Side-chain changes in a minibinder against a Pasteurella atlantica DUF6572 protein

The target is a DUF6572 domain-containing protein from Pasteurella atlantica, and the sequence used may be a single domain of it.

Target sequence: MNKNNIVIDFIATNAKTKRTILVILYDLEFDGKNEYLIFLQDKLNSYLHIIETKEIQKYYENTKNNRGYEIRIVFKYMPNEECIKFLDLVKDFLKNEDIEFSYEVFS

The site spans a β-sheet and its neighbouring helices and loops. A 91-residue minibinder addresses it with two short strands and a set of helices.

Starting design: MINAVILTEDQLDQFIKVLKKLNKIIVDNAGKLSDEEFEEYEDKELEELEKKGGFSKEQIKELKKKIKKALFERGKKAAQSLAEFFKFIMN

This is the structural model for those sequences.
Amino acid sequence: MNKNNIVIDFIATNAKTKRTILVILYDLEFDGKNEYLIFLQDKLNSYLHIIETKEIQKYYENTKNNRGYEIRIVFKYMPNEECIKFLDLVKDFLKNEDIEFSYEVFS
Amino acid sequence: MINAVILTEDQLDQFIKVLKKLNKIIVDNAGKLSDEEFEEYEDKELEELEKKGGFSKEQIKELKKKIKKALFERGKKAAQSLAEFFKFIMN
């Protein structure tokens, strides 16, 4: 566990909506083991913690007046069916918390 | 501690397109590019981002680290505490 090493790959601002975009680069290839989904969940929990505590505003003051958050995952490898089901549940949950969620694949 | 690269949304979209291009080059060559050959493609793309995309030299330096991580490294870390998130969603 690395509780002092929270890694956010990119932070961007949607100029139209004023939402802060937090970006995850996810490069793990599924190898049939539980670690794939557990590691992804751990990253998501870390980002949610940062959003909930407003930790971002301590490091990036221009986010202090943002109108909300978006989380975007950029996958190296297409997620498997189990991961897609998980991501759909995450999207529905985050929508209820007024957090936009999306993912895309760059391979 | 938060160590993120700060981009505009347009810059983010441009960088993801660069990741797609570089990944395709690796795949099209069956992963057999030398480090030097890959760096040539990478440098060309990063130069275009700097000259035409409005990226600073500092941003380019950090993006190069992200490219290395995204295309060549594989992170494995033990899960921290996922049970509560799942229980909330699934129940």

In the starting model, the binder's second strand pairs with the target backbone at Asp9 and Ile11, while its first and third helices cover target Phe10 and Phe106. All structures here are modelled, so every effect on binding is a prediction rather than a measurement. Each mutant changes the binder and is compared with the baseline, the best design up to that point.

Phe15 to Leu gives a weaker predicted binder. Phe15, in the first helix, rests against target Phe10, and the mutant cannot be placed reliably on the target. Leucine is also hydrophobic, so the ring's shape probably matters.

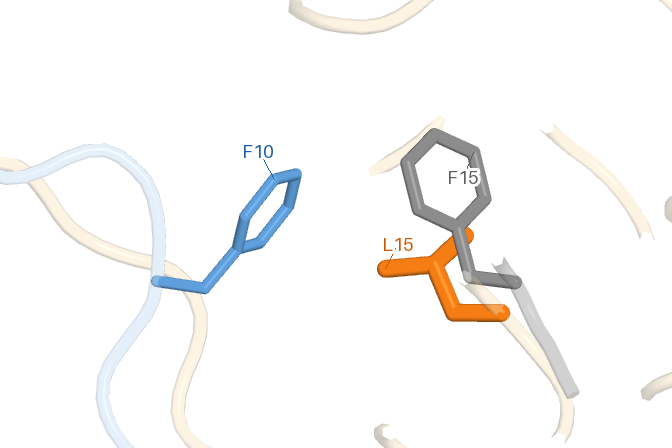
Phe15 to Leu beside target Phe10, with the old side chain in gray, the new one in orange and target residues in blue. The close-ups each come from a single predicted structure, whose polar contacts are dashed; some don't hold up in repeat predictions, and the text doesn't count them.

If Ile89 to Val is tested, it should come out about level with the baseline. In the fourth helix, isoleucine only grazes target Leu89, whereas valine meets target Phe93, and binder Ala78 gains contact with target Glu35. These shifts bring no clear benefit, and Ile89 stays.

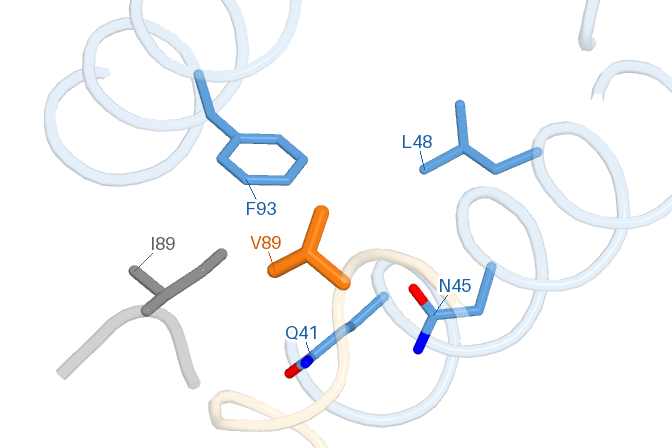
Ile89 to Val near target Gln41, Asn45, Leu48 and Phe93.

For Asn3 to Trp, Leu19 to Phe and Gln80 to Tyr together, the predicted call is worse. Asn3, in the first strand, brushes target Ile6, Ile8 and Tyr60. Leu19, in the first helix, lies on target Phe106, and Gln80, in the fourth, has no stable partner. With three added aromatics no convincing complex emerges, but no single change can be blamed.

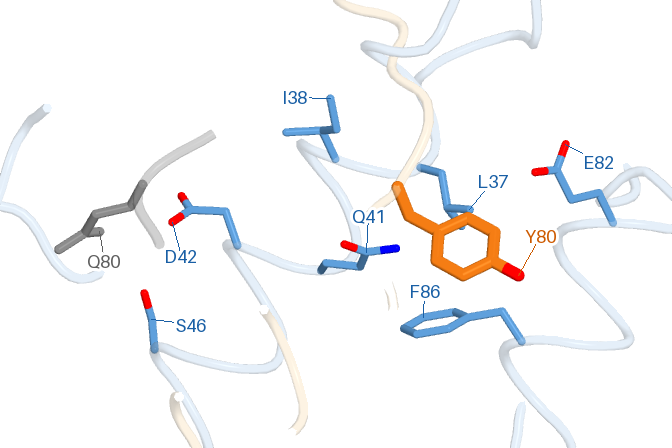
Gln80 to Tyr near target Ile38, Gln41 and Asp42.

Asn23 to Asp makes a poorer binder in the prediction. This first-helix residue sits against target Phe106 and Ser107, and the mutant has no dependable placement. Since the shape hardly alters, the new negative charge or the lost amide donor is the likely cause.

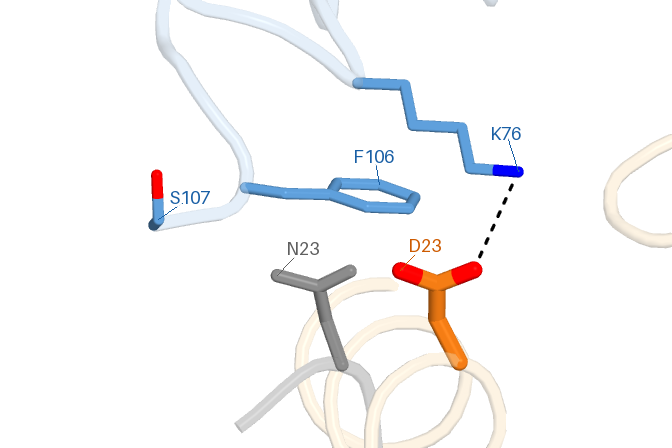
Asn23 to Asp near target Lys76, Phe106 and Ser107.

Tested together, Met1 to Asp, Asn3 to Thr and Phe85 to Arg should come out far ahead of the baseline. Positions 1 and 3 previously only skimmed the target. Now both form backbone hydrogen bonds with target Ile6, Thr3 also pairs with target Ile8, and Asp1 hydrogen-bonds to target Tyr59. Threonine's preference for strands may help. In the fourth helix, where Phe85 had no steady partner, arginine forms a salt bridge with target Asp42 and hydrogen bonds with Ile38 and Gln41. Binder Ala4 loses contact with target Phe10. The credit cannot be divided, and all three changes enter the baseline.

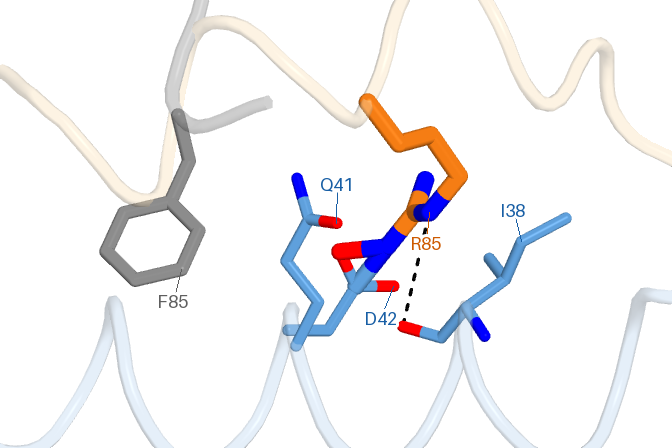
Phe85 to Arg with target Ile38, Gln41 and Asp42.

The prediction for Ala4 to Tyr with Arg85 to Leu is far worse. Ala4, in the loop between the strands, nestles against target Ile8, Ile11 and Tyr60, with a backbone hydrogen bond to Tyr60. Tyrosine may crowd this spot, and leucine cannot make the salt bridge of Arg85. Either could explain why the binding mode becomes uncertain.

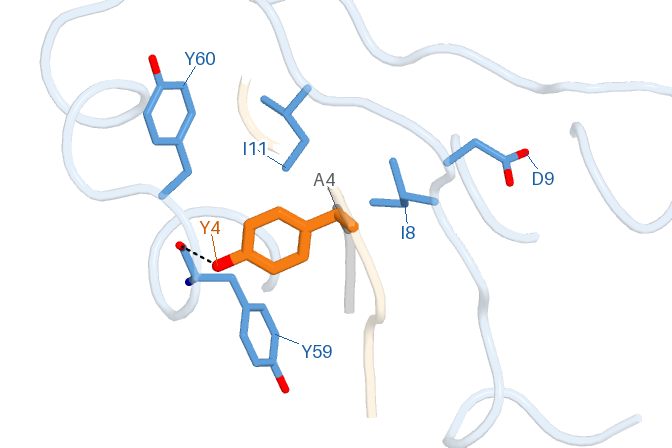
Ala4 to Tyr among target Ile8, Ile11 and Tyr60.

Lys66 to Tyr yields a far weaker predicted binder. From the third helix, lysine lies along target Asp9 and Phe10 and forms a salt bridge with Asp9. Tyrosine cannot supply that charge, and no trustworthy arrangement is found.

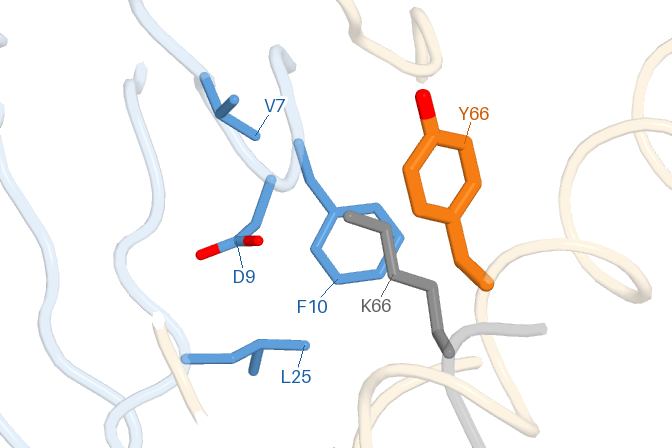
Lys66 to Tyr near target Asp9, Phe10 and Leu25.

If Ala4 to Tyr is tested alone, it should fall far behind the baseline. The complex is again unresolved even with Arg85 present, so this change is sufficient to do the damage. The space among target Ile8, Ile11 and Tyr60 apparently holds a methyl group but not a large ring.

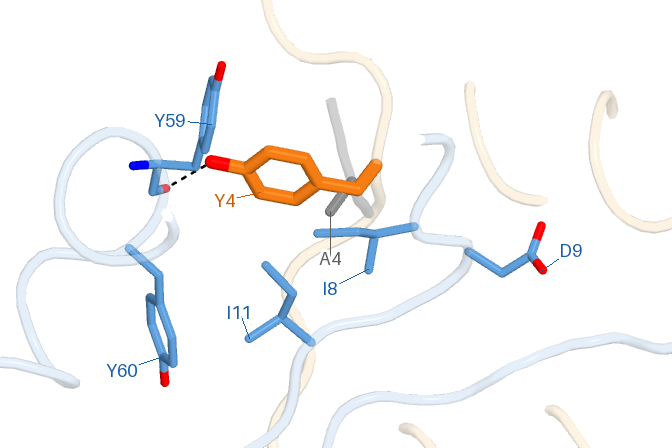
Ala4 to Tyr with target Ile8, Asp9, Ile11, Tyr59 and Tyr60.

For Lys20 to Glu, the computed call is worse. Both residues reach target Phe106 from the first helix. Glutamate adds a hydrogen bond to target Ser107, and binder Leu82 picks up target Ile38. However, the new carboxylate lies close to target Glu104, and repulsion plausibly outweighs those gains.

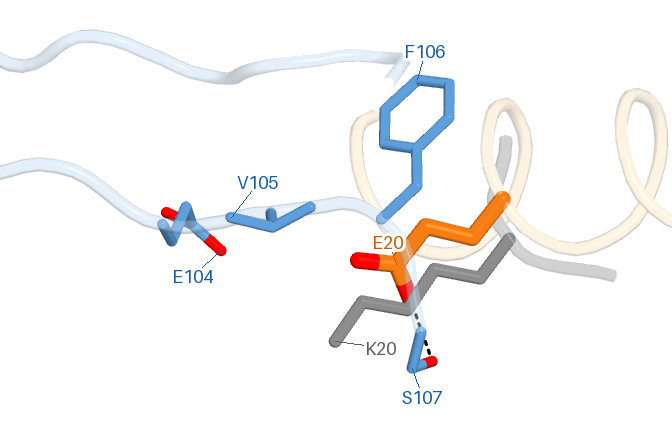
Lys20 to Glu near target Glu104, Phe106 and Ser107.

Phe15 to Trp produces a much poorer binder in the model. The contact with target Phe10 gives way to an uncertain placement. Since both leucine and a larger aromatic fare badly, this position seems to need a close fit.

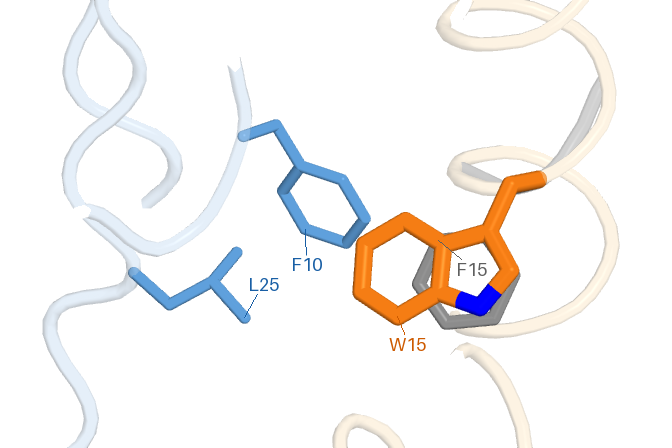
Phe15 to Trp beside target Phe10 and Leu25.

Ser81 to Leu, if tested, should come out ahead of the baseline. Serine makes no lasting contact from the fourth helix, but leucine reaches target Leu28 and Phe39, probably burying a hydrophobic patch. Binder Lys77 and Ala78 also meet target Asp31 and Glu35, respectively, and binder Lys20 forms a salt bridge with target Glu104. Leu81 is carried forward.

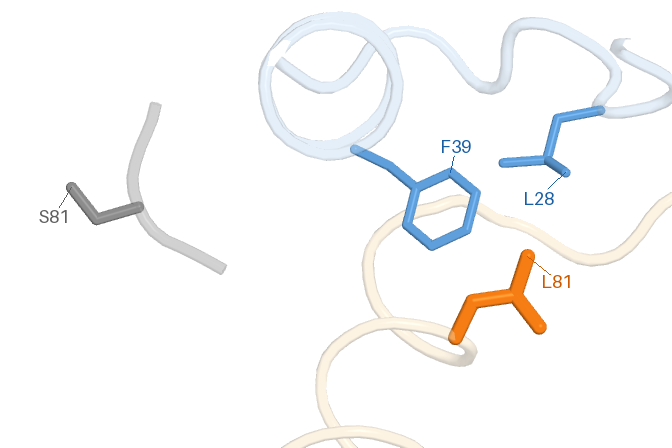
Ser81 to Leu with target Leu28 and Phe39.

The predicted call on Ile16 to Glu is far worse. Isoleucine, in the first helix, covers target Val74. Glutamate gives up that packing and puts a like charge beside target Glu104, so the cost is probably both hydrophobic and electrostatic. The salt bridge from binder Lys20 disappears, as does a backbone hydrogen bond from binder Ile2 to target Tyr60.

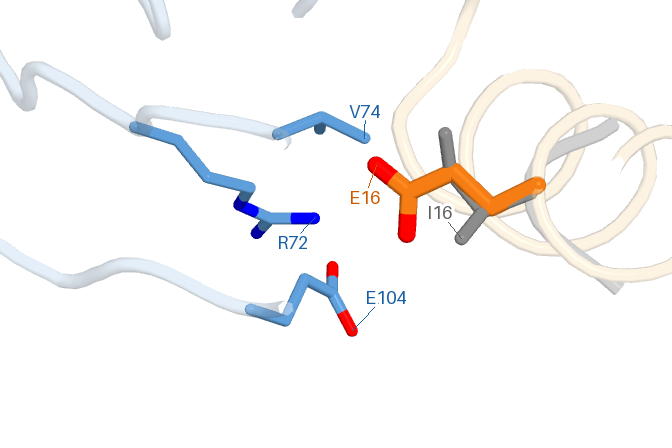
Ile16 to Glu near target Arg72, Val74 and Glu104.

Leu7 to Tyr with Phe15 to Ala gives a weaker predicted binder. In the second strand, tyrosine keeps leucine's contacts with target Phe10 and Ile11 and extends the backbone pairing to Thr13. Ala15, however, scarcely reaches Phe10. Binder Ile6 and Glu9 gain contacts, while Asp1 loses its backbone pairing and Ile2 leaves target Ile8. Poorer coverage of Phe10 would fit the other changes at position 15, although the two effects here cannot be separated.

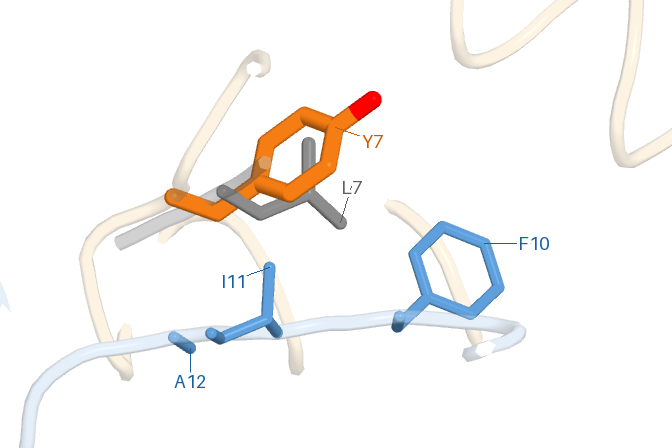
Leu7 to Tyr beside target Phe10, Ile11 and Ala12.

If Ala70 to Val is tested, it should finish ahead of the baseline. This third-helix position keeps its contact with target Phe106 and its backbone hydrogen bond to target Lys76, and the extra methyl groups reach target Leu25, apparently filling a small gap. Binder Lys69 gains a salt bridge with target Asp27, while binder Lys20 loses its own with Glu104. Val70 joins the baseline.

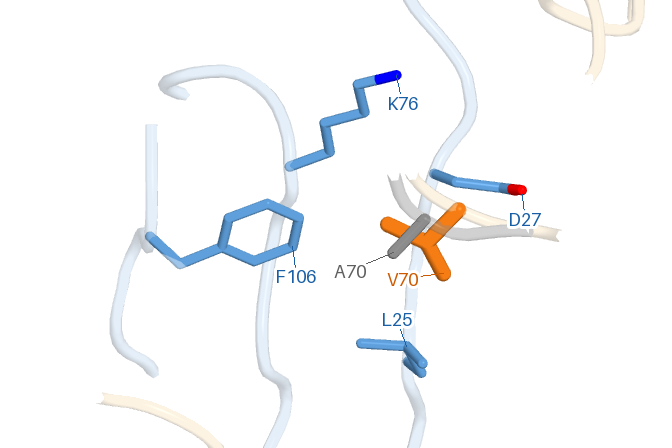
Ala70 to Val among target Leu25, Asp27, Lys76 and Phe106.

For Lys87 to Arg, the prediction is essentially no difference. Neither residue engages the target steadily from the fourth helix, and the charge is preserved. Binder Glu73 comes near the like-charged target Asp27 without evident cost. Lys87 is retained.

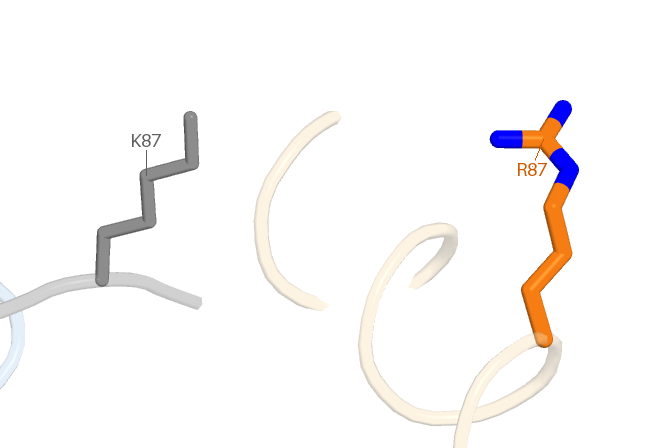
Lys87 to Arg, with no target residue close enough to be drawn.

Lys66 to Tyr, made on the present baseline, is again a far weaker predicted binder. This time the complex can be interpreted. Tyrosine touches target Asp9, Phe10 and Leu25 as lysine does, but lacks the salt bridge to Asp9, suggesting that packing cannot replace the charge. Binder Lys69 also loses target Asp27 and binder Asn23 loses target Ser107, although Lys20 regains its bridge to Glu104.

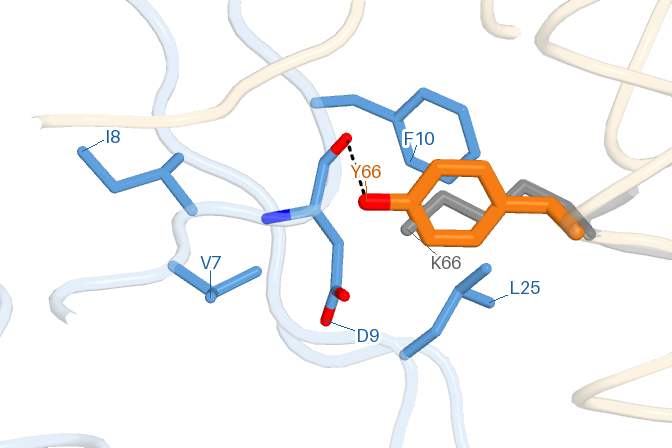
Lys66 to Tyr with target Val7, Asp9, Phe10 and Leu25.

If Lys69 to Arg and Ala78 to Arg are tested together, they should come out ahead of the baseline. In the third helix, Lys69 pairs only with target Asp27, whereas arginine's broad guanidinium group also engages target Asp9 and the backbone of Leu25. In the fourth helix, position 78 trades contact with target Glu35 for another salt bridge to Asp27, which binder Val70 now touches too. Better charge matching is the likely explanation, though neither change is isolated. Both are kept.

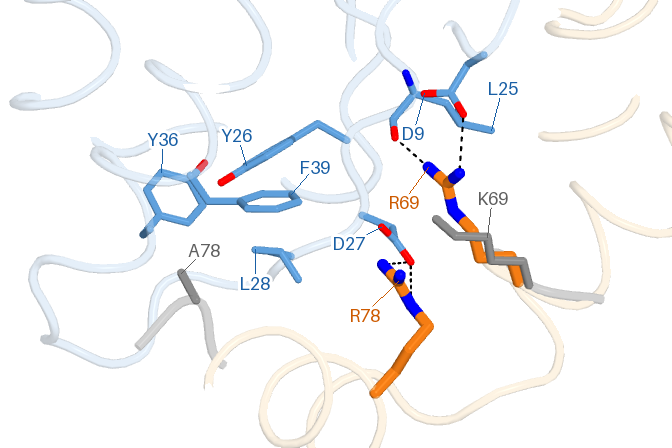
Lys69 to Arg and Ala78 to Arg near target Asp9, Leu25 and Asp27.

For Lys20 to Tyr, the computed call is far worse. Beyond lysine's contact with target Phe106, tyrosine touches target Leu25, Asp27 and Lys76 and hydrogen-bonds to the backbone of Val74. But the binder shifts: Ala4 finds new partners, Asp1 loses its backbone pairing and Ile2 leaves target Ile8. The local gains seem to come at the expense of the first strand. As with glutamate, a positive charge near target Glu104 is also lost.

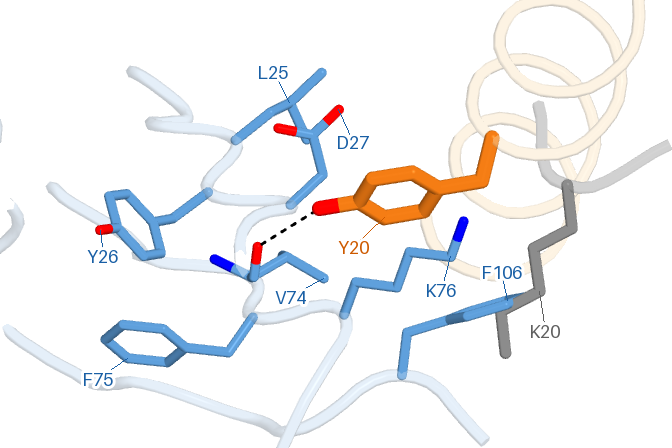
Lys20 to Tyr among target Leu25, Asp27, Val74, Lys76 and Phe106.

The best design overall carries Asp1, Thr3, Arg69, Val70, Arg78, Leu81 and Arg85. It is predicted to bind far better than the starting design, and its interface is modelled with confidence.

Final design: DITAVILTEDQLDQFIKVLKKLNKIIVDNAGKLSDEEFEEYEDKELEELEKKGGFSKEQIKELKKKIKRVLFERGKKRAQLLAERFKFIMN

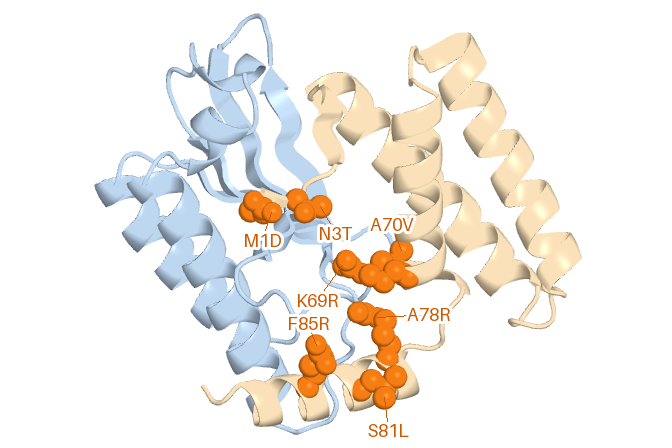
The final complex, with the target in pale blue, the binder in pale orange and side chains that differ from the start as orange spheres.

The predictions favor a binder that pairs its backbone with the target strand running from about Asn4 to Thr13, as binder positions 1, 3, 5, 7 and 9 do, with a small residue at position 4. They favor closely fitted hydrophobic side chains: binder Phe15 on target Phe10, Ile16 on Val74, and Val70 against Leu25 and Phe106. Target Asp9 and Asp27 are best met by positive charges, supplied by binder Lys66, Arg69 and Arg78, while lysine is preferred at position 20 and neutral asparagine at 23. Leu81 and Arg85 arrive with predicted gains, but their contacts do not persist in the final model, so their roles are less certain. The changes to avoid are acidic residues at binder positions 16, 20 and 23, near the target's C-terminal end, and large aromatics at positions 4, 20 and 66, even where a ring adds local contacts.